# Fitting an antibody to a bacterial prolyl isomerase

The target is a bacterial peptidyl-prolyl cis-trans isomerase, an enzyme that speeds rotation of the peptide bond preceding proline. The site is a patch of strands bearing aromatic and polar side chains, surrounded by largely polar loops.

Target sequence: MNEATSSTQPPTANSSRKFDKFPGVLPLDQLRNRTALIKTNKGGISIEFFGSEAPKAVSNFIFLAKNGFYDGLTFHRREEGFVIQGGDPAGNGSGGPGYQFEDEPVTRNYDRGIVAMANAGSNTNGSQFFIMLADNSTLPKNYTIFGKVTSGMNVVDQIKVGDKMEKISIN

Starting antibody Fv: VH: QITLKESGPTLVKPTQTLTLTCTVSGFSLTSYRINWIRQPPGKALEWLGVIYGDDNKYYNAAFMSRLTITKDNSKNQVVLTMNNMDPVDTATYYCARQAAAAPRHEDFYWGQGTLVTVSS VL: DIQMTQSPSSLSASVGDRVTITCKASQDIRAFLAWYQQKPGKAPKLLIYDAQLRRTGVPDRFSGSGYGTDFTFTISSLQPEDIATYFCQQYNSYPHTFGQGTKLEIK

A model of the two together, with the target as the first chain:
């Protein structure tokens, strides 16, 4: 099982952030009870991971966060009453971490605070994710859900296009 | 305004190579993937292939041996090259921008298409 | 490759009728399915994406439903301007594939 190294070069604002392949799935005992704190320029967002339901997506997010991949990346898309979306090194929805990985079954509804992987079709998950601003019963279950916001929804509600993720801490 | 426009010859002889150019406006080719799709007269659309913003390409296996997609980001152009044309390749050829990674995205933009006739 | 089987291949209906067109995928495509309208000599026009979401600006009489392999497209009250060919597209996996189309005519 791969762990992110601390020796990763500082990422740039362009597409130089790349890895060769999906880093693998962490053992379940390393996925349970894990959380993230996303520090943004608007405040902190705390996320509980669903490690049993989406072990691939959670492992991916932890790997990218620990390697500093998300540091300085923006929320490039906000749709009022729907989502904020970010985690793209290209800053426009077209980029990713240099690899793609498989979808996982979606067993929850897209309720307010749900965190899910953005994709451009089956098995095209990369680094981009979105956070639901409101419950949505019409969004098809095409997007792997891997966590939910446990505190900081007031920060999420204030995020505008261009706001930055300064640091993501994994606990 | 997002636009795509196909250009190139409208008549090609059998065995010749077809070269079509898709000129885009309103977005950067480094940021979006471009598909080539064709429609033979009276028949279903056929997906030919796609080129990504980072130049990765995927081709339909049925056409892979004679199909090349390239692009020039600075000229906003994507180029389809198809070798060894045959009369069955007569079709309207489209370029299309589809899908950035996003939930609930309407990112489906098509060019107007160009009819290519393959005959002696 | 995922085959898209569309039915019927042609359909004749009166103004005001409810029209239903189906697509069946040979494999699970979840909701990665679009419905298009195409008029002669024109490029396809997107009406429905992600199986059930109407594109901005498309009239409410157009709708879609389905998940997995079986999908339905409906015009709730046919209008004269709806004369066209309609077809589905799956974008779950490459190669993207299309239904053969349904030619819709007014009686």
């Amino acid at each position: 099982m791969n762990e992110a190294t601390s020796s990763t070069q500082p990422p740039t604002a362009n597409s130089s952030r790349k890895f060769d392949k999906f880093p693998g799935v962490l053992p379940l005992d390393q996925l349970r009870n894990r959380t993230a704190l996303i520090k943004t320029n608007k405040g902190g967002i705390s996320i509980e991971f669903f490690g049993s339901e989406a072990p691939k997506a959670v492992s991916n997010f932890i790997f990218l966060a620990k390697n500093g991949f998300y540091d300085g990346l923006t929320f490039h898309r906000r749709e009022e009453g729907f989502v904020i979306q970010g985690g793209d090194p290209a800053g426009n929805g077209s980029g990713g971490p240099g690899y793609q990985f498989e979808d996982e079954p979606v067993t929850r509804n897209y309720d307010r605070g749900i965190v899910a992987m953005a994709n451009a079709g089956s098995n095209t998950n990369g680094s981009q994710f979105f956070i639901m601003l409101a419950d949505n019963s019409t969004l098809p279950k095409n997007y792997t859900i891997f966590g939910k916001v446990t505190s900081g929804m007031n920060v999420v509600d204030q995020i505008k296009v261009g706001d930055k993720m300064e640091k993501i801490s994994i606990n | 305004q997002i636009t795509l426009k196909e250009s190139g010859p409208t008549l090609v002889k059998p065995t010749q190579t077809l070269t079509l150019t898709c000129t885009v406006s309103g977005f950067s080719l480094t940021s979006y993937r471009i598909n080539w799709i064709r429609q033979p007269p009276g028949k279903a659309l056929e997906w030919l292939g796609v080129i990504y913003g980072d130049d990765n390409k995927y081709y339909n296996a049925a056409f892979m041996s004679r199909l090349t997609i390239t692009k020039d980001n600075s000229k906003n152009q994507v180029v389809l090259t198809m070798n060894n044309m045959d009369p069955v390749d007569t079709a309207t050829y489209y370029c299309a921008r589809q899908a950035a990674a996003a939930p609930r995205h309407e990112d489906f933009y098509w060019g107007q298409g160009t009819l290519v006739t393959v005959s002696s | 490759d995922i085959q898209m089987t569309q039915s019927p291949s042609s359909l004749s209906a009166s103004v005001g009728d409810r029209v239903t067109i189906t697509c069946k995928a040979s494999q699970d495509i979840r909701a990665f399915l679009a419905w298009y309208q195409q008029k002669p000599g024109k490029a396809p026009k997107l009406l429905i994406y992600d199986a059930q979401l109407r594109r901005t600006g498309v009239p409410d009489r157009f709708s879609g439903s389905g998940y997995g392999t079986d999908f339905t497209f409906t015009i709730s009250s046919l209008q004269p301007e709806d004369i066209a060919t309609y077809f589905c597209q799956q974008y779950n996996s490459y190669p993207h594939t299309f239904g053969q189309g349904t030619k819709l005519e007014i009686k």

Numbering is sequential along each chain and follows no antibody scheme. Each step mutates the parent, meaning the best design so far. All structures and outcomes are computed, and none has been confirmed by experiment.

## The hydrophobic pocket and its rim

Heavy-chain P103, in CDR-H3, nestles against target F82, F130, L139 and Y143, while its backbone hydrogen-bonds to target R77. Would P103F hurt the predicted grip?

Prediction: Yes, it would weaken binding. The variant cannot be placed reliably, so its contacts are unknown. A phenyl ring may fit poorly in a pocket that accommodates compact proline.

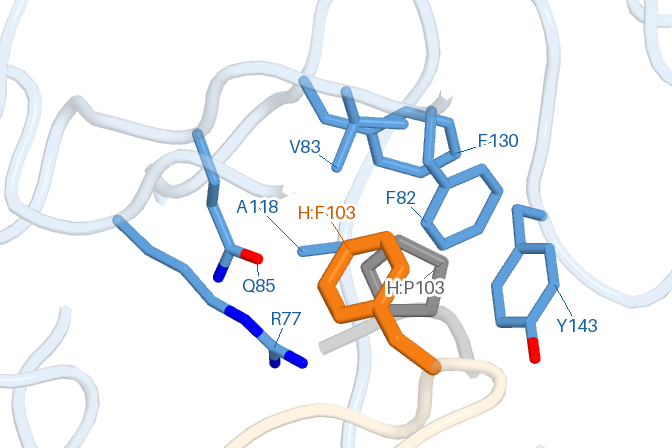
Heavy-chain P103F, with the old side chain gray, the new one orange, and target residues including F82, F130 and Y143 blue. Only one of the repeated predictions is pictured each time, with dashes for its possible hydrogen bonds; the text goes by what most predictions agree on, which may be fewer bonds.

Light-chain D50, in CDR-L2, rests against target P140 and hydrogen-bonds to target Y143. Does D50K strengthen the modelled hold?

Prediction: No, binding gets weaker. No dependable arrangement emerges, but lysine is longer, oppositely charged and unable to accept a hydrogen bond from tyrosine, any of which could matter.

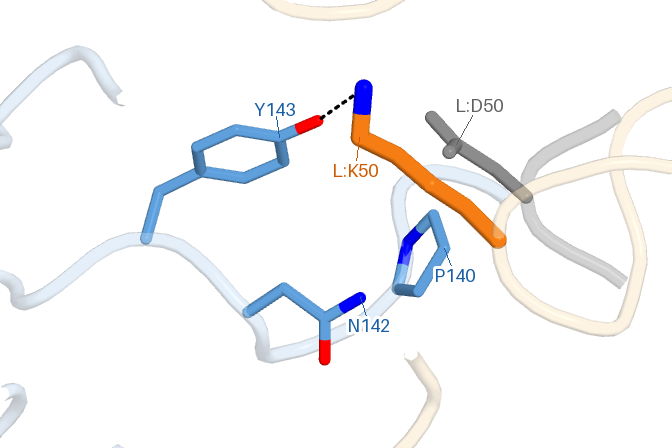
Light-chain D50K beside target P140, N142 and Y143.

Light-chain F32, in CDR-L1, lies against target G121 and N142. Is the F32L variant expected to be a weaker or stronger partner?

Prediction: Weaker, it appears. Its placement is uncertain, though branched leucine plausibly covers these loops less well than a flat ring.

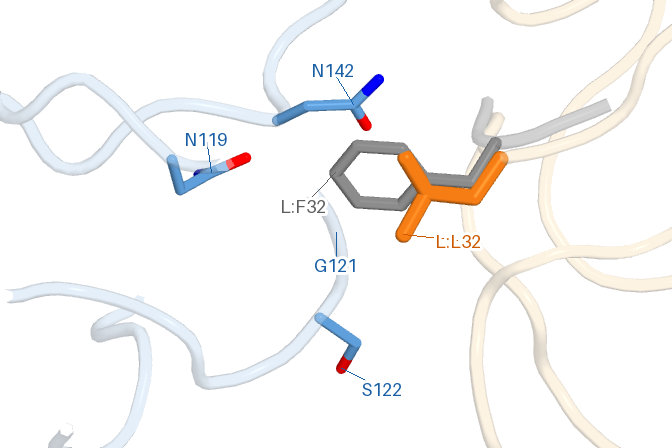
Light-chain F32L near target G121, S122 and N142.

Heavy-chain A102 shares a backbone-to-backbone hydrogen bond with target N119. Does A102N weaken or strengthen the computed grip?

Prediction: Neither, the grip is essentially unchanged. Asparagine keeps that bond, leans on target R77 and hydrogen-bonds to target R77 and Q85. The new bonds may only repay the cost of stripping water from its amide, and the parent keeps alanine.

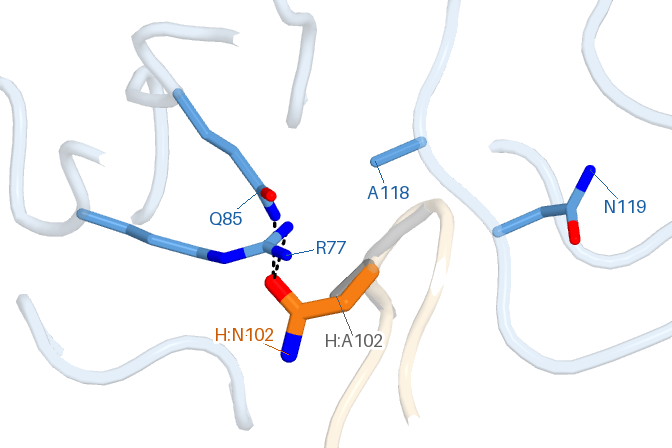
Heavy-chain A102N among target R77, Q85, A118 and N119.

Return to light-chain F32 and its contacts with target G121 and N142. After F32H, does predicted binding go down?

Prediction: No, it stays level. Histidine keeps both contacts, touches target S122 and hydrogen-bonds to its backbone, while heavy-chain R104 loses its salt bridge to target E79. Taken with the leucine result, this suggests that a flat ring is what counts. The parent keeps phenylalanine.

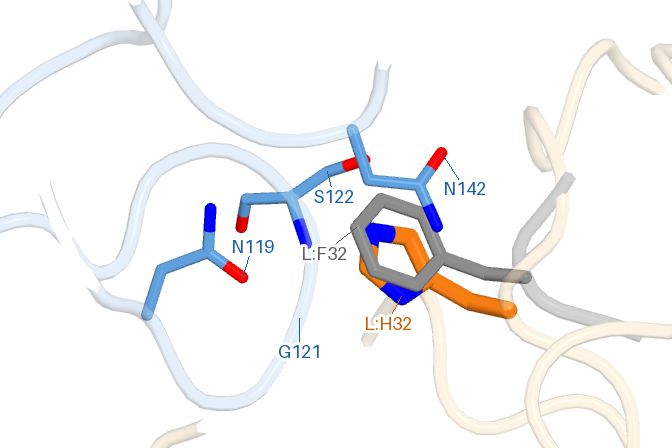
Light-chain F32H near target G121, S122 and N142.

## Along CDR-H3

This step puts tryptophan where heavy-chain P103 meets target F82, F130, L139 and Y143. Is modelled binding gained or reduced with P103W?

Prediction: Reduced. The complex is too uncertain to read contacts from. As with phenylalanine, a bulky ring probably makes a poor substitute for proline's shape and backbone restraint.

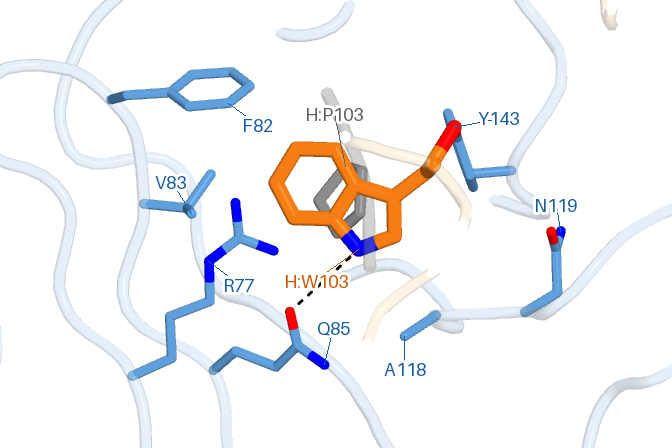
Heavy-chain P103W with target R77, F82, Q85 and Y143.

Heavy-chain A102, which meets target N119 through its backbone, now becomes leucine. Would A102L hurt the predicted grip?

Prediction: Yes, it would weaken binding. There is no trustworthy structure to inspect. Since similarly sized asparagine is tolerated, the trouble may be a greasy side chain beside polar target R77 and Q85.

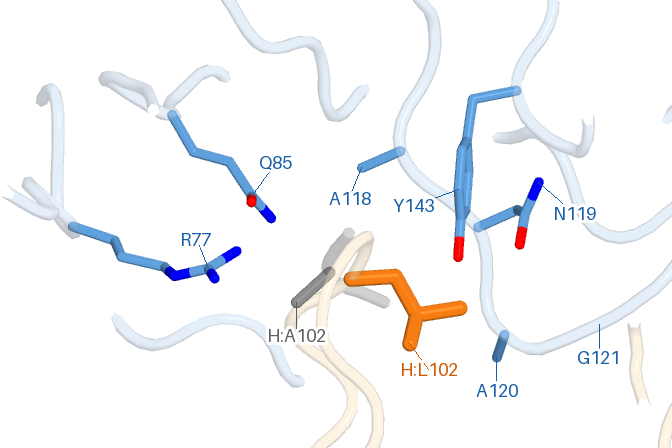
Heavy-chain A102L near target R77, Q85 and N119.

Glutamine offers a flexible, polar alternative to heavy-chain P103 among the target's aromatic rings. Is the P103Q variant modelled as a weaker or stronger partner?

Prediction: Weaker, it appears. Its binding geometry is unresolved. Aromatic bulk cannot explain this result, which points to proline's compact, rigid, nonpolar ring as the useful feature.

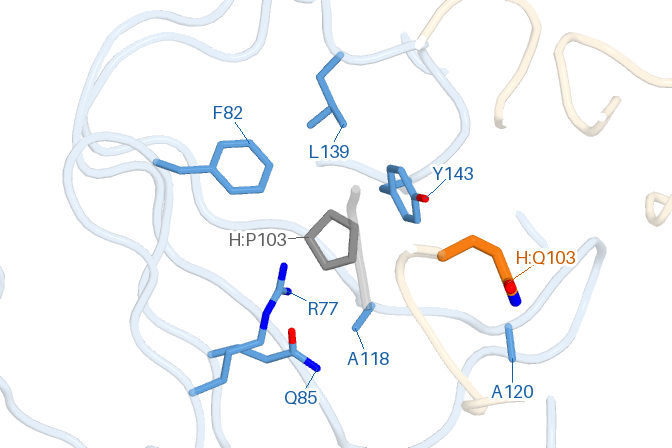
Heavy-chain P103Q laid onto the parent's pose, with target R77, F82, L139 and Y143.

Heavy-chain A100 sits against target G93. Does A100P weaken or strengthen the computed grip?

Prediction: It strengthens it greatly, and the variant becomes the parent. Proline still touches target G93, and heavy-chain H105 now settles against target R77. With so little changing locally, a likely explanation is that proline stiffens CDR-H3 in a shape suited to the site.

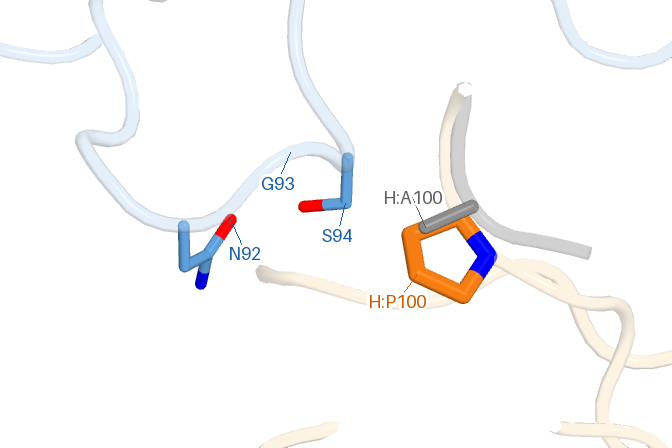
Heavy-chain A100P beside target N92, G93 and S94.

In this parent, heavy-chain A101 touches target N119 and makes backbone hydrogen bonds to target Q85 and G93. Heavy-chain R104 forms a salt bridge with target E79 and rests on target F82. After A101Y/R104G, does predicted binding go down?

Prediction: No, it goes up instead, and both mutations carry forward. Tyrosine lies against target A118, N119 and Q128, keeping the bond to Q85 but losing that to G93. Glycine gives up the salt bridge and only grazes the target. Elsewhere, heavy-chain S31 loses its bonds to target N92 and S94, heavy-chain T30 gains a backbone bond to target N92, and light-chain D50 regains contact with target P140. Tyrosine may fill spare room while glycine eases the loop's turn, but this step cannot separate their effects.

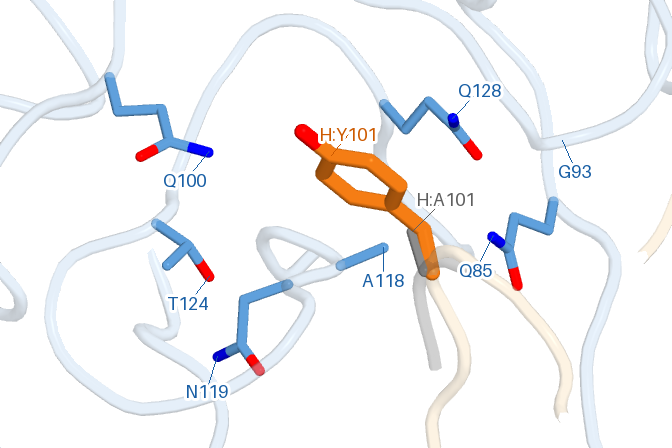
Heavy-chain A101Y among target Q85, A118, N119 and Q128.

## Around target A120

Light-chain Y91, in CDR-L3, only brushes target A120. Is modelled binding gained or reduced with Y91Q?

Prediction: Gained, so glutamine joins the parent. It makes only faint contact with target A120 and G121, while light-chain R30 and Q52 lose packing against target N142 and P140, respectively. These contacts do not explain the improvement.

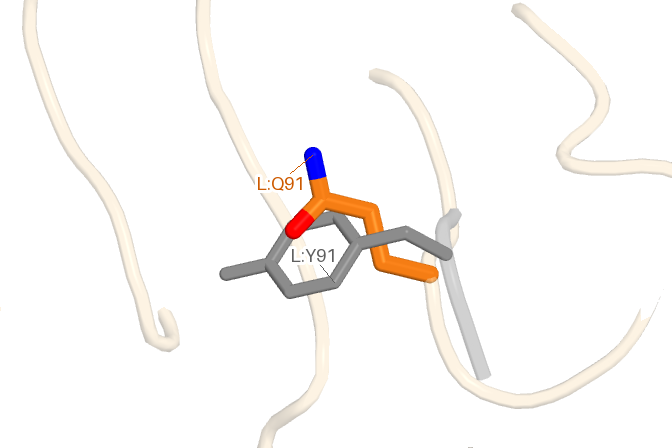
Light-chain Y91Q, with no target residue close enough to be drawn.

Heavy-chain Y52, in CDR-H2, also scarcely reaches target A120. Would Y52W hurt the predicted grip?

Prediction: No, it would improve it greatly, and the mutation is kept. Tryptophan presses against target A120, and light-chain L53 gains contact with target P140. The larger ring probably closes a gap, covering the alanine's small nonpolar surface.

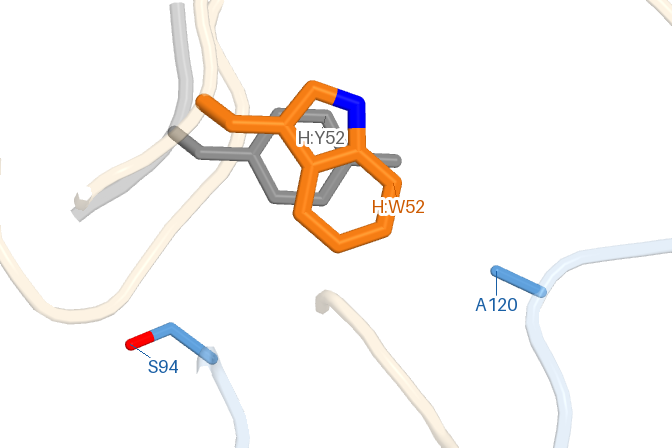
Heavy-chain Y52W beside target S94 and A120.

## The flanking loops and the pocket between them

Heavy-chain T30, in CDR-H1, makes backbone hydrogen bonds to target N92 and S94, while heavy-chain P100 touches target G93 and S94. Does T30I/P100L strengthen the modelled hold?

Prediction: No, binding gets weaker, and the parent stands. Leucine keeps both of proline's contacts, while isoleucine retains only the bond to target N92. The cause could be the missing bond, a looser CDR-H3, or both.

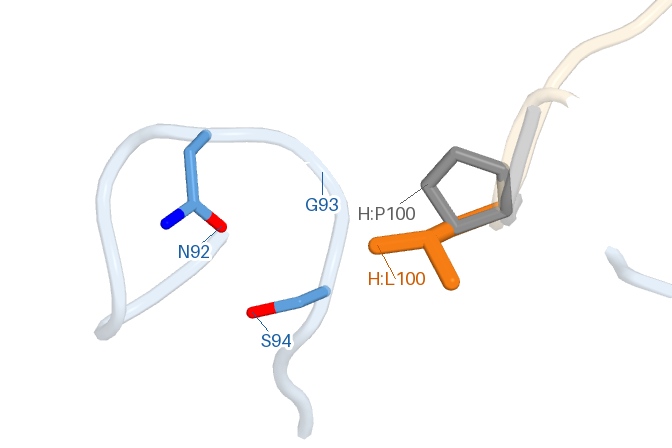
Heavy-chain P100L beside target N92, G93 and S94.

Heavy-chain P103 still occupies the pocket, its backbone bonded to positively charged target R77. Is the P103E variant expected to be a weaker or stronger partner?

Prediction: Much weaker, it appears. Glutamate forms a salt bridge with target R77 and touches target F82, V83, F130 and Y143, but loses the backbone bond and the contact with target L139. Heavy-chain Y101 and G104 gain hydrogen bonds, and light-chain F32 reaches target Y143. Burying a charge among hydrophobic residues and losing proline's shape probably outweigh these additions, and the parent keeps proline.

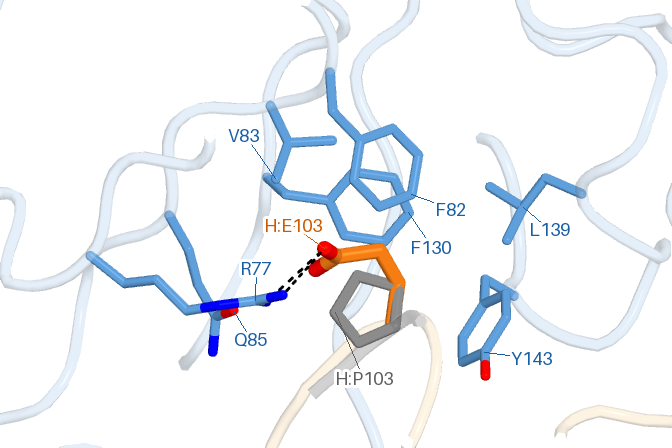
Heavy-chain P103E among target R77, F82, V83, F130 and Y143.

Light-chain R30 forms a salt bridge with target D103 and hydrogen-bonds to target S122. Light-chain L53 lies against target T138 and P140. Does R30Y/L53S weaken or strengthen the computed grip?

Prediction: It weakens it sharply, and neither mutation is kept. Tyrosine merely rests on target S122, and serine finds no lasting contact, although light-chain N92 gains a hydrogen bond to the backbone of target S122. The lost charge pair and lost nonpolar packing are both plausible causes, in unknown shares.

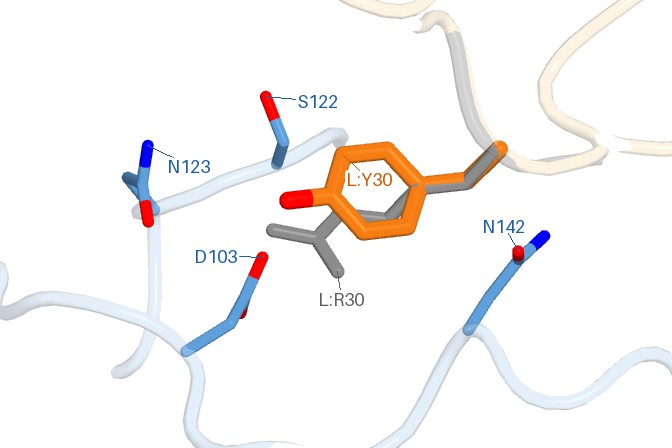
Light-chain R30Y near target D103, S122, N123 and N142.

## The whole interface

The best design carries heavy-chain Y52W/A100P/A101Y/R104G and light-chain Y91Q. Its interface is modelled with confidence, and it is predicted to bind far better than the start.

Its sequence: VH: QITLKESGPTLVKPTQTLTLTCTVSGFSLTSYRINWIRQPPGKALEWLGVIWGDDNKYYNAAFMSRLTITKDNSKNQVVLTMNNMDPVDTATYYCARQAPYAPGHEDFYWGQGTLVTVSS VL: DIQMTQSPSSLSASVGDRVTITCKASQDIRAFLAWYQQKPGKAPKLLIYDAQLRRTGVPDRFSGSGYGTDFTFTISSLQPEDIATYFCQQQNSYPHTFGQGTKLEIK

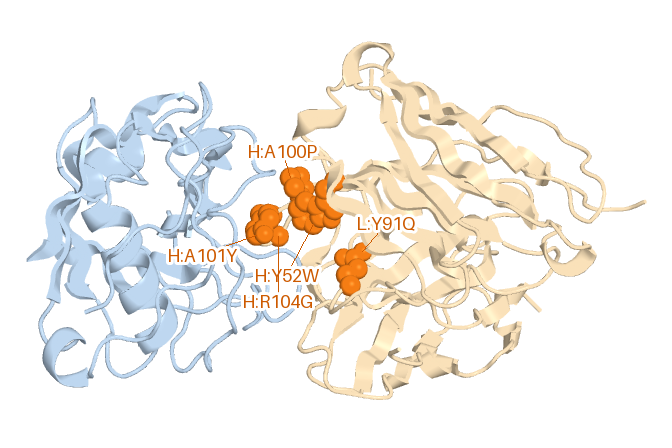
The final complex, with the target pale blue, the binder pale orange, and side chains that differ from the start as orange spheres.

At the centre, the predictions favor proline at heavy-chain 103 in the target's hydrophobic pocket, with alanine or asparagine at heavy-chain 102. The largest predicted gains come from rigid proline at heavy-chain 100 and broad tryptophan at heavy-chain 52. Heavy-chain Y101 and G104 are favored as a pair.

On the light chain, they favor a flat ring at 32, aspartate over lysine at 50, glutamine over tyrosine at 91, and keeping charged R30 together with nonpolar L53.

They argue against aromatic, polar or acidic replacements for heavy-chain P103, leucine at heavy-chain 102 or light-chain 32, and the heavy-chain T30I/P100L pair. Around this pocket, matching shape appears to count for more than adding hydrogen bonds or salt bridges.